Mutating a minibinder against LSm5

The target is the U6 snRNA-associated Sm-like protein LSm5.

Target sequence: MATSTTDTNPSQLLPLELVDKCIGSRIHIVMKSDKEIVGTLLGFDDFVNMVLEDVVEFELTAEGRRVTKLDQILLNGNNITMLIPGSEGPEV

Starting binder sequence: PSLEEVAERILEELIERGIKVTDDGIIEIVDLPIDRDLTEEEAVAVIRELLRRLAGIFGPVSESIIRLYARLIRETIRRWRRRR

The two are predicted to dock like this:
Amino acid sequence: MATSTTDTNPSQLLPLELVDKCIGSRIHIVMKSDKEIVGTLLGFDDFVNMVLEDVVEFELTAEGRRVTKLDQILLNGNNITMLIPGSEGPEV
Amino acid sequence: PSLEEVAERILEELIERGIKVTDDGIIEIVDLPIDRDLTEEEAVAVIRELLRRLAGIFGPVSESIIRLYARLIRETIRRWRRRR
């Protein structure tokens, strides 16, 4: 059936629907650059660009894990590896 | 001056002192030393110009996200002006 090839797996849309439920809540973001971001998700788009506030950035350096507080960020979706709803980061 | 000229001037001030951009695609509002409130359209224009300059790092960004971030910029400017 030719039209069945356009029927994408519905489960592929669930991650973005789950991200939508995180609006107003903490979200943990793992980046390609070995940074991790935890912040309150204010919004996102179909490209997974995100606006976050009350952000904590975790960066692994040669001297250990660096923790930096950021106020408000716009994050590019192309650099995201993984999204974890409700997490406080790599270690409590 | 045109909206585009205003946005470019504002952006030049912000890149120097008020916004940090990383190679891994994070834009952070650090400090917004702007002596007046911006209209919503001015703030949107600033963000559009910033994203245009960052096209090699940032892919497309929706209008809704641009307007959301513009609102945050306007609120940040209002906080700065109240403290002065």

All structures and effects on binding described here are computed, not measured, and reflect how a structure prediction model rates each interface.

The first candidate carries G25M and V61K, and it scores far below its parent, the starting design. In the parent, Gly25 of the binder's second strand forms a backbone hydrogen bond with target Asn76, while Val61, in a loop, only grazes target Asp45 and Asn49. The mutant cannot be placed reliably on the target, so there are no new contacts to explain the drop.

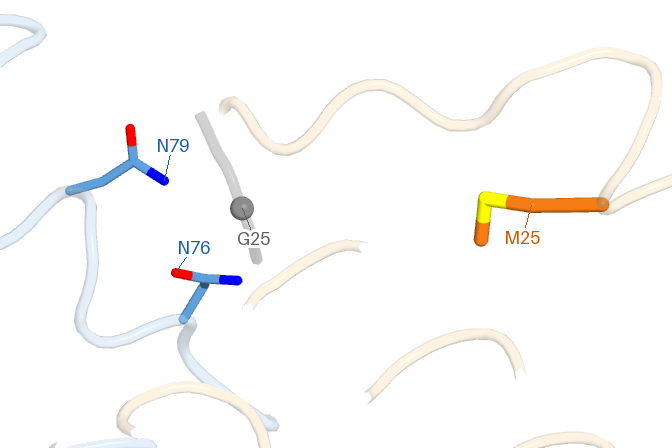
G25M is overlaid on the parent's pose, with the old residue in gray, the new side chain in orange and target Asn76 and Asn79 in blue. Only one of the repeated predictions is pictured each time, with dashes for its possible hydrogen bonds; the text follows the consensus of the predictions, so the two can differ.

With G25I and S62N, the modelled interaction gets weaker. Binder Ile25 keeps the backbone bond to target Asn76 and rests against that residue, but farther along the strand Ile29 loses its backbone bond to target Gln72. In the binder's loop, Asn62 holds target Asp45 through the backbone but lacks serine's additional hydrogen bond. Either disturbed strand pairing or the missing polar contact could be responsible.

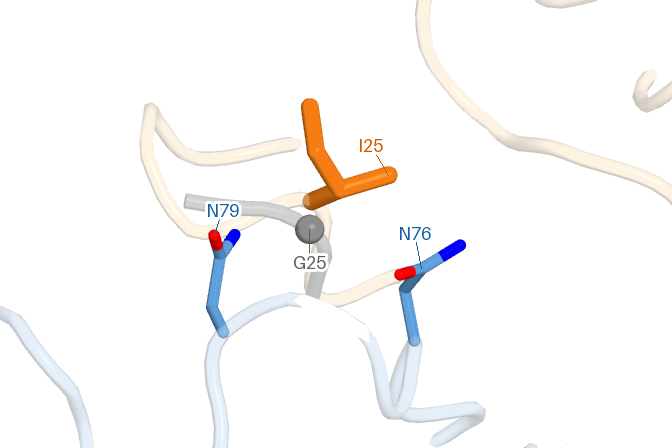
G25I is shown with target Asn76 and Asn79.

The pair I27V and F58I is predicted to be deleterious. Binder Val27 still pairs with the backbone of target Leu74, but the shorter side chain no longer packs against it. Loop residue 58, which lay against target Asn76 as phenylalanine, hardly reaches it as isoleucine. Both mutations remove nonpolar surface, showing how even conservative substitutions can thin out an interface.

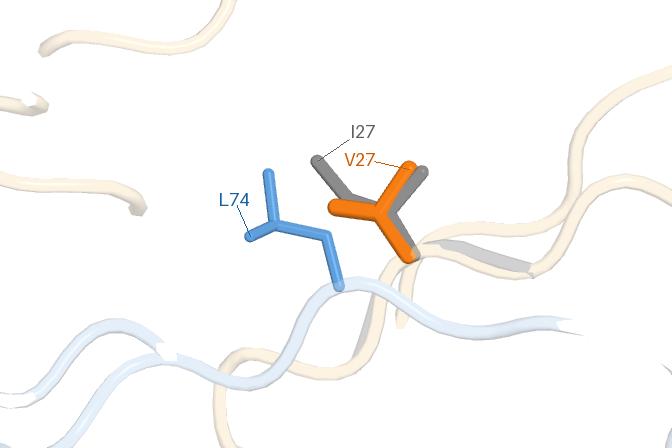
I27V is shown beside target Leu74.

A candidate with V21A and F58W is expected to be a stronger binder. Position 21, in the binder's first strand, has no lasting contact with the target in either form. Trp58 keeps the contact with target Asn76 and spreads its larger ring over Leu74 and Leu75. That added packing is the likelier source of the gain, although the mutations are not tested apart. The gain comes despite binder Asp24 losing a backbone hydrogen bond to target Asn79, and binder Ile26 losing touch with target Leu75. This candidate becomes the parent.

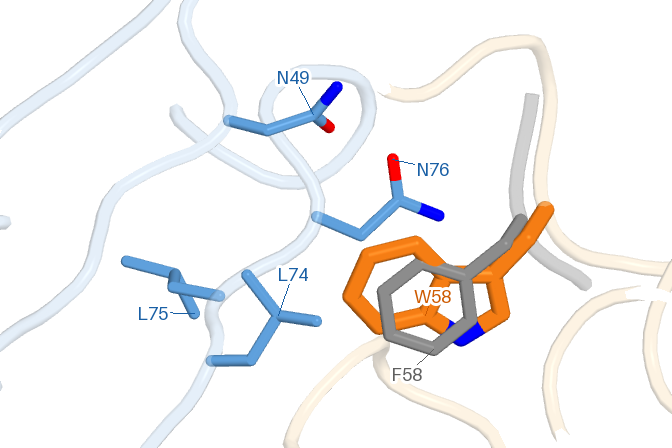
F58W is shown among target Asn49, Leu74, Leu75 and Asn76.

Together, E28L and T76N are predicted to be neutral. On the binder's second strand, Glu28 lies against target Leu70 and Ile73, whereas Leu28 reaches only Leu70. In its third helix, Asn76 gives up the hydrogen bond that Thr76 made to target Gln72. These contacts may be worth little, or the two mutations may offset each other. The parent is retained.

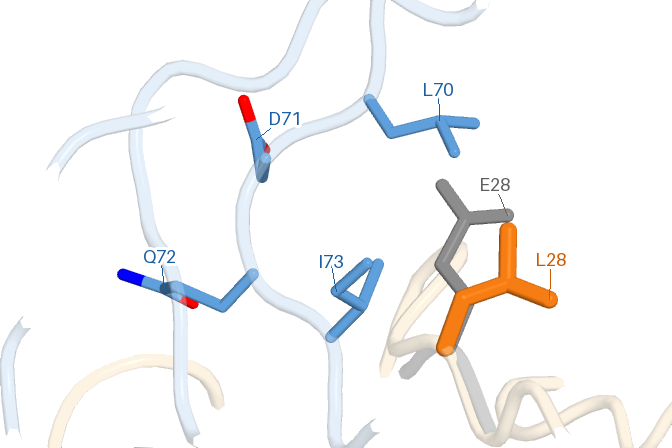
E28L is shown with target Leu70, Asp71, Gln72 and Ile73.

The modelled interface deteriorates with D24E and E28R. Binder Asp24, in a loop, hydrogen bonds to target Ser33 and forms a salt bridge with Lys35. The longer Glu24 keeps the bridge, but loses target Ser33 and Met31 and brings its negative charge near target Glu57. Binder Arg28 pairs with that glutamate, yet sits close to the positive Lys35 and leaves target Ile73. Where the target sets opposite charges side by side, a new salt bridge can bring repulsion with it.

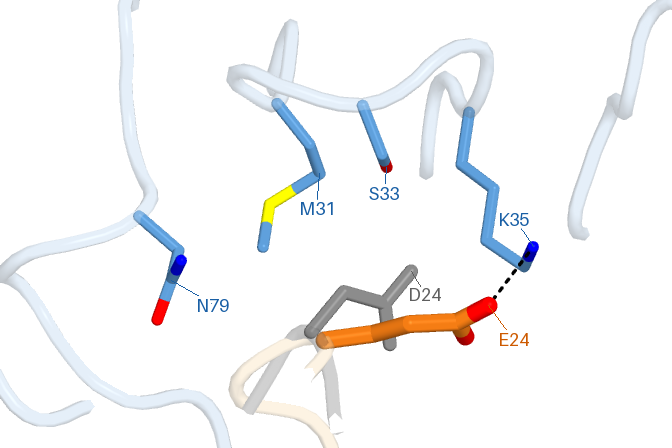
D24E is shown with target Met31, Ser33, Lys35 and Asn79.

Introducing I15L and Y69F makes the modelled interaction stronger. Residue 15, in the binder's first helix, makes no stable target contact before or after. In the third helix, Phe69 keeps tyrosine's packing against target Val51, Ile73 and Leu74, and drops the contact with Gln72. A ring without a hydroxyl plausibly suits this nonpolar patch, since burying a polar group is costly, though Leu15 might also help through the binder's own fold. Both mutations join V21A and F58W in the new parent.

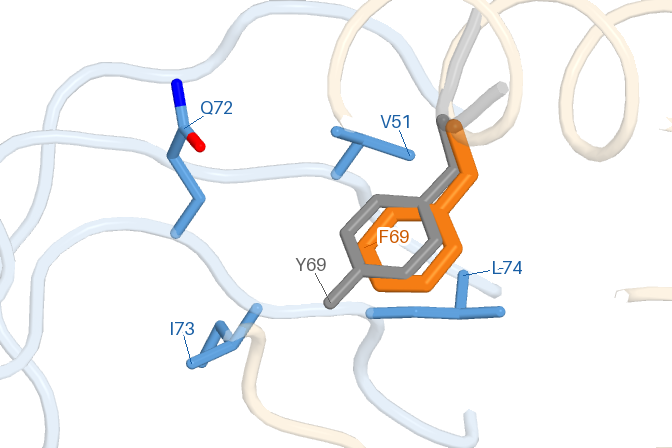
Y69F is shown against target Val51, Gln72, Ile73 and Leu74.

The candidate bearing E28K and D35E scores below this parent. Binder Lys28 preserves the packing on target Leu70 and Ile73 and gains a salt bridge to Glu57, but like arginine it approaches target Lys35. The binder's own residue 35 lies in a loop and has no steady contact in either form. Repulsion at position 28 is thus a reasonable inference, though neither positive residue is tested alone.

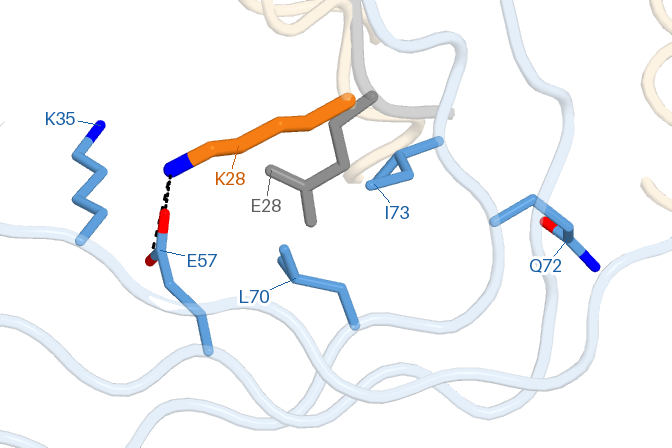
E28K is shown with target Lys35, Glu57, Leu70, Gln72 and Ile73.

Combining S62K with L72Y is expected to give a weaker binder. Lys62 trades serine's side-chain hydrogen bond to target Asp45 for a salt bridge with Asp46 and contact with Phe47. In the binder's third helix, Tyr72 lies against target Asp71 and Gln72, abandoning the nonpolar Leu42 that leucine covered. Binder Ile65 also loses target Val51, and Thr76 its bond to target Gln72. The new charge pair apparently cannot repay these losses.

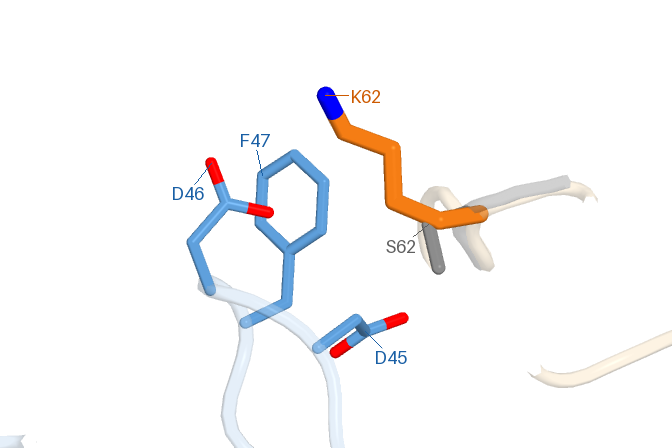
S62K is shown with target Asp45, Asp46 and Phe47.

G25F with I57R is predicted to be strongly deleterious. Binder Phe25 keeps the backbone bond and adds packing on target Asn76 and Asn79, but its neighbors suffer: Asp24 stops packing on target Ser33, and Ile26 swaps target Met31 for Leu75. In the second helix, Arg57 loses the backbone hydrogen bond that Ile57 made to target Asn76. A bulky residue in place of glycine may displace the surrounding segment even while gaining contacts itself.

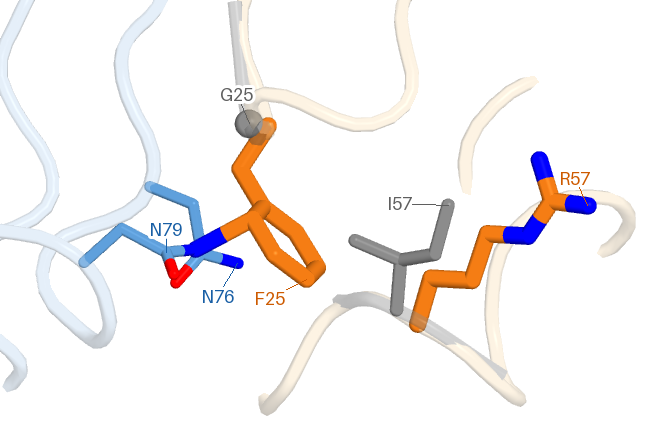
G25F and I57R are shown with target Asn76 and Asn79.

When G25S is paired with I65T, the modelled interface deteriorates. Binder Ser25 adds a hydrogen bond to target Asn79, but the adjacent Asp24 loses its hold on target Ser33 and its packing on Lys35. In the third helix, Ile65 had covered target Gly43, Phe44, Asp45 and Val51. The smaller, polar Thr65 engages only Asp45, and its hydrogen bond there is probably a poor exchange for that broad packing.

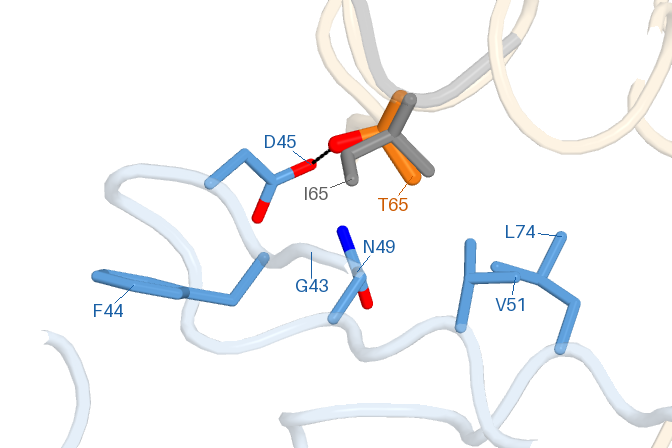
I65T is shown with target Gly43, Phe44, Asp45, Asn49, Val51 and Leu74.

I26E and R79K yield a weaker modelled interaction. Binder Ile26 sits on the nonpolar target residues Met31 and Ile73. Glu26 leaves both, touches target Leu75 and forms a salt bridge with Lys35, at the price of nearing the like-charged Glu57. Binder Arg79 only brushes target Gln72 in this parent, and Lys79 makes no lasting contact, so the charge at position 26 is the more probable cause.

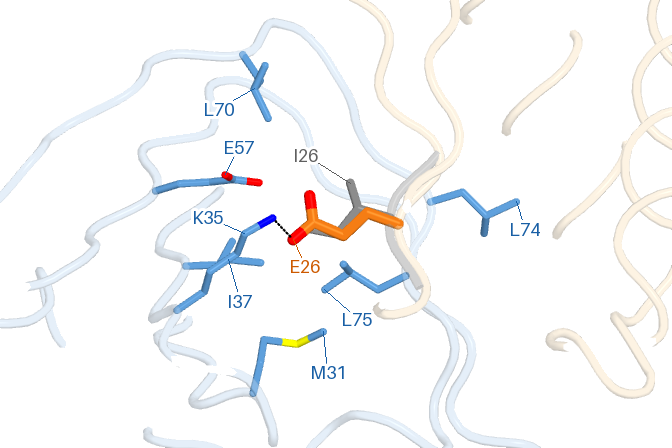
I26E is shown amid target residues including Met31, Lys35, Glu57 and Leu75.

A candidate with D24Q and E28S scores below the parent. The neutral Gln24 can hydrogen bond to target Lys35, but the salt bridge and the contacts with Ser33 disappear. Binder Ser28 is short and only skims target Leu70 and Ile73, suggesting that glutamate serves here partly through the carbon stretch of its side chain. Binder Thr76 also loses its bond to target Gln72.

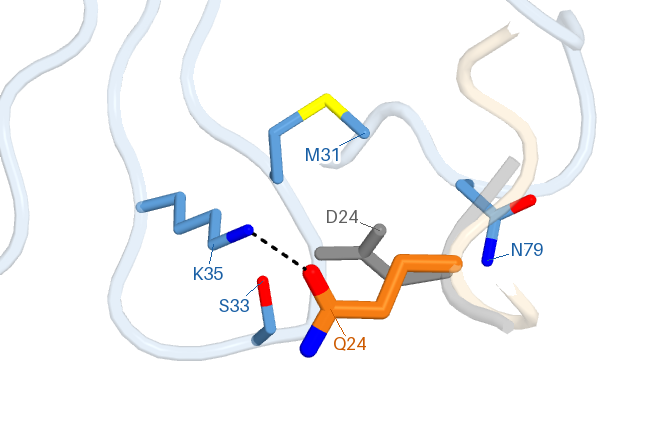
D24Q is shown with target Met31, Ser33, Lys35 and Asn79.

With I26F and I27Y, the design is expected to be a much weaker binder. Phe26 leaves target Met31 and spreads over Lys35, Ile37, Ile73 and Leu75. Binder Tyr27 stops packing on target Leu74, and its backbone bond moves from Leu74 to Ile73. Binder Asp24, Glu28 and Ile57 lose contacts too. Adjacent aromatic rings seem to push the strand out of its original pairing, which would explain such widespread damage.

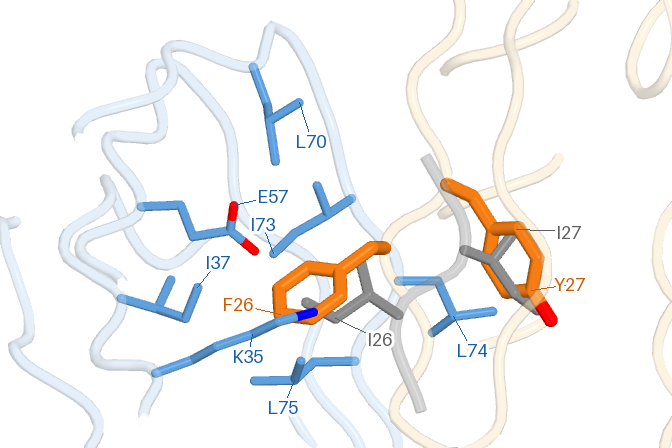
I26F and I27Y are shown with target residues including Lys35, Ile37, Ile73, Leu74 and Leu75.

The mutations I65A and L72F are jointly predicted to be deleterious. Binder Phe72 keeps target Leu42 and Gln72 and adds Val51 and Leu74. Ala65, however, surrenders isoleucine's broad packing, leaving a backbone bond to target Asp45 and a contact with Asn49. Binder Ser62 and Thr76 lose their side-chain hydrogen bonds as well. Extra bulk at one point on the helix does not appear to make up for bulk removed at another.

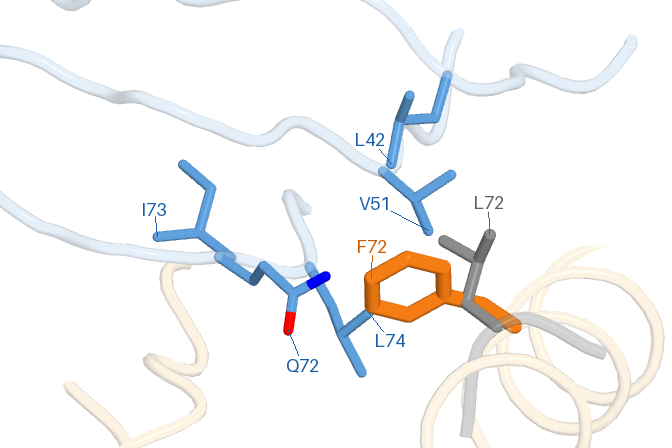
L72F is shown with target Leu42, Val51, Gln72, Ile73 and Leu74, with the parent overlaid on the new pose.

Under D24L and W58V, the modelled interaction gets far weaker. Binder Leu24 still touches target Ser33 and Lys35 and gains a backbone bond to Asn79, but its side chain can form neither aspartate's hydrogen bond nor its salt bridge. Val58 retains target Asn76 while losing Leu74 and Leu75, and binder Ile57 loses its backbone bond to Asn76. Weakening a polar anchor and a nonpolar one together may account for the size of the drop.

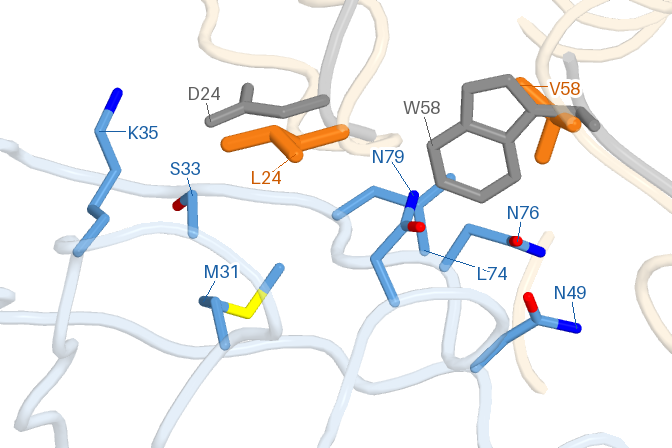
D24L and W58V are shown with target residues including Ser33, Lys35, Leu74, Asn76 and Asn79.

The best design carries I15L, V21A, F58W and Y69F. Its interface is modelled with confidence, and it is expected to be a much stronger binder than the starting design.

Final binder sequence: PSLEEVAERILEELLERGIKATDDGIIEIVDLPIDRDLTEEEAVAVIRELLRRLAGIWGPVSESIIRLFARLIRETIRRWRRRR

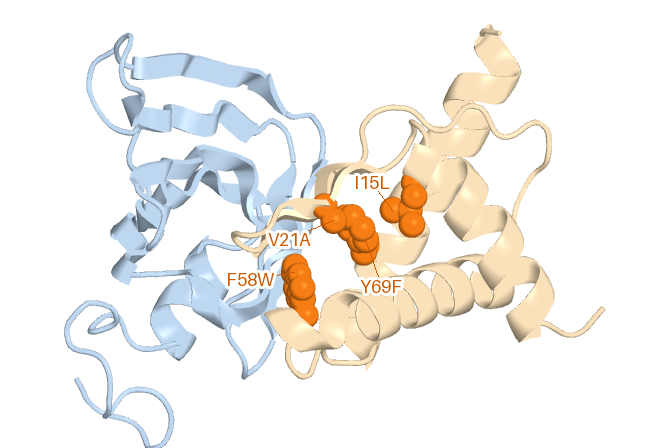
The final complex is shown with the target in pale blue, the binder in pale orange and the side chains that differ from the start as orange spheres.

The predictions favor a binder whose strand pairs, through the backbones of residues 25, 27 and 29, with target Asn76, Leu74 and Gln72. They prefer glycine at 25 and isoleucine at 26 and 27, preceded by Asp24, whose short acidic side chain serves both target Ser33 and Lys35. Position 28 appears to want enough length to reach target Leu70 without a positive charge. Elsewhere on the binder, they favor tryptophan at 58 over target Leu74 to Asn76, a small hydrogen-bonding serine at 62 beside target Asp45, and a nonpolar helix face of Ile65, Leu68, Phe69 and Leu72 over the patch around target Leu42, Val51 and Leu74.

Because the mutations come in pairs, each single-position preference is an inference. Taken together, the predictions argue against a side chain at 25, aromatic rings at both 26 and 27, smaller residues at 58 or 65, and salt bridges that cost existing packing or place like charges together.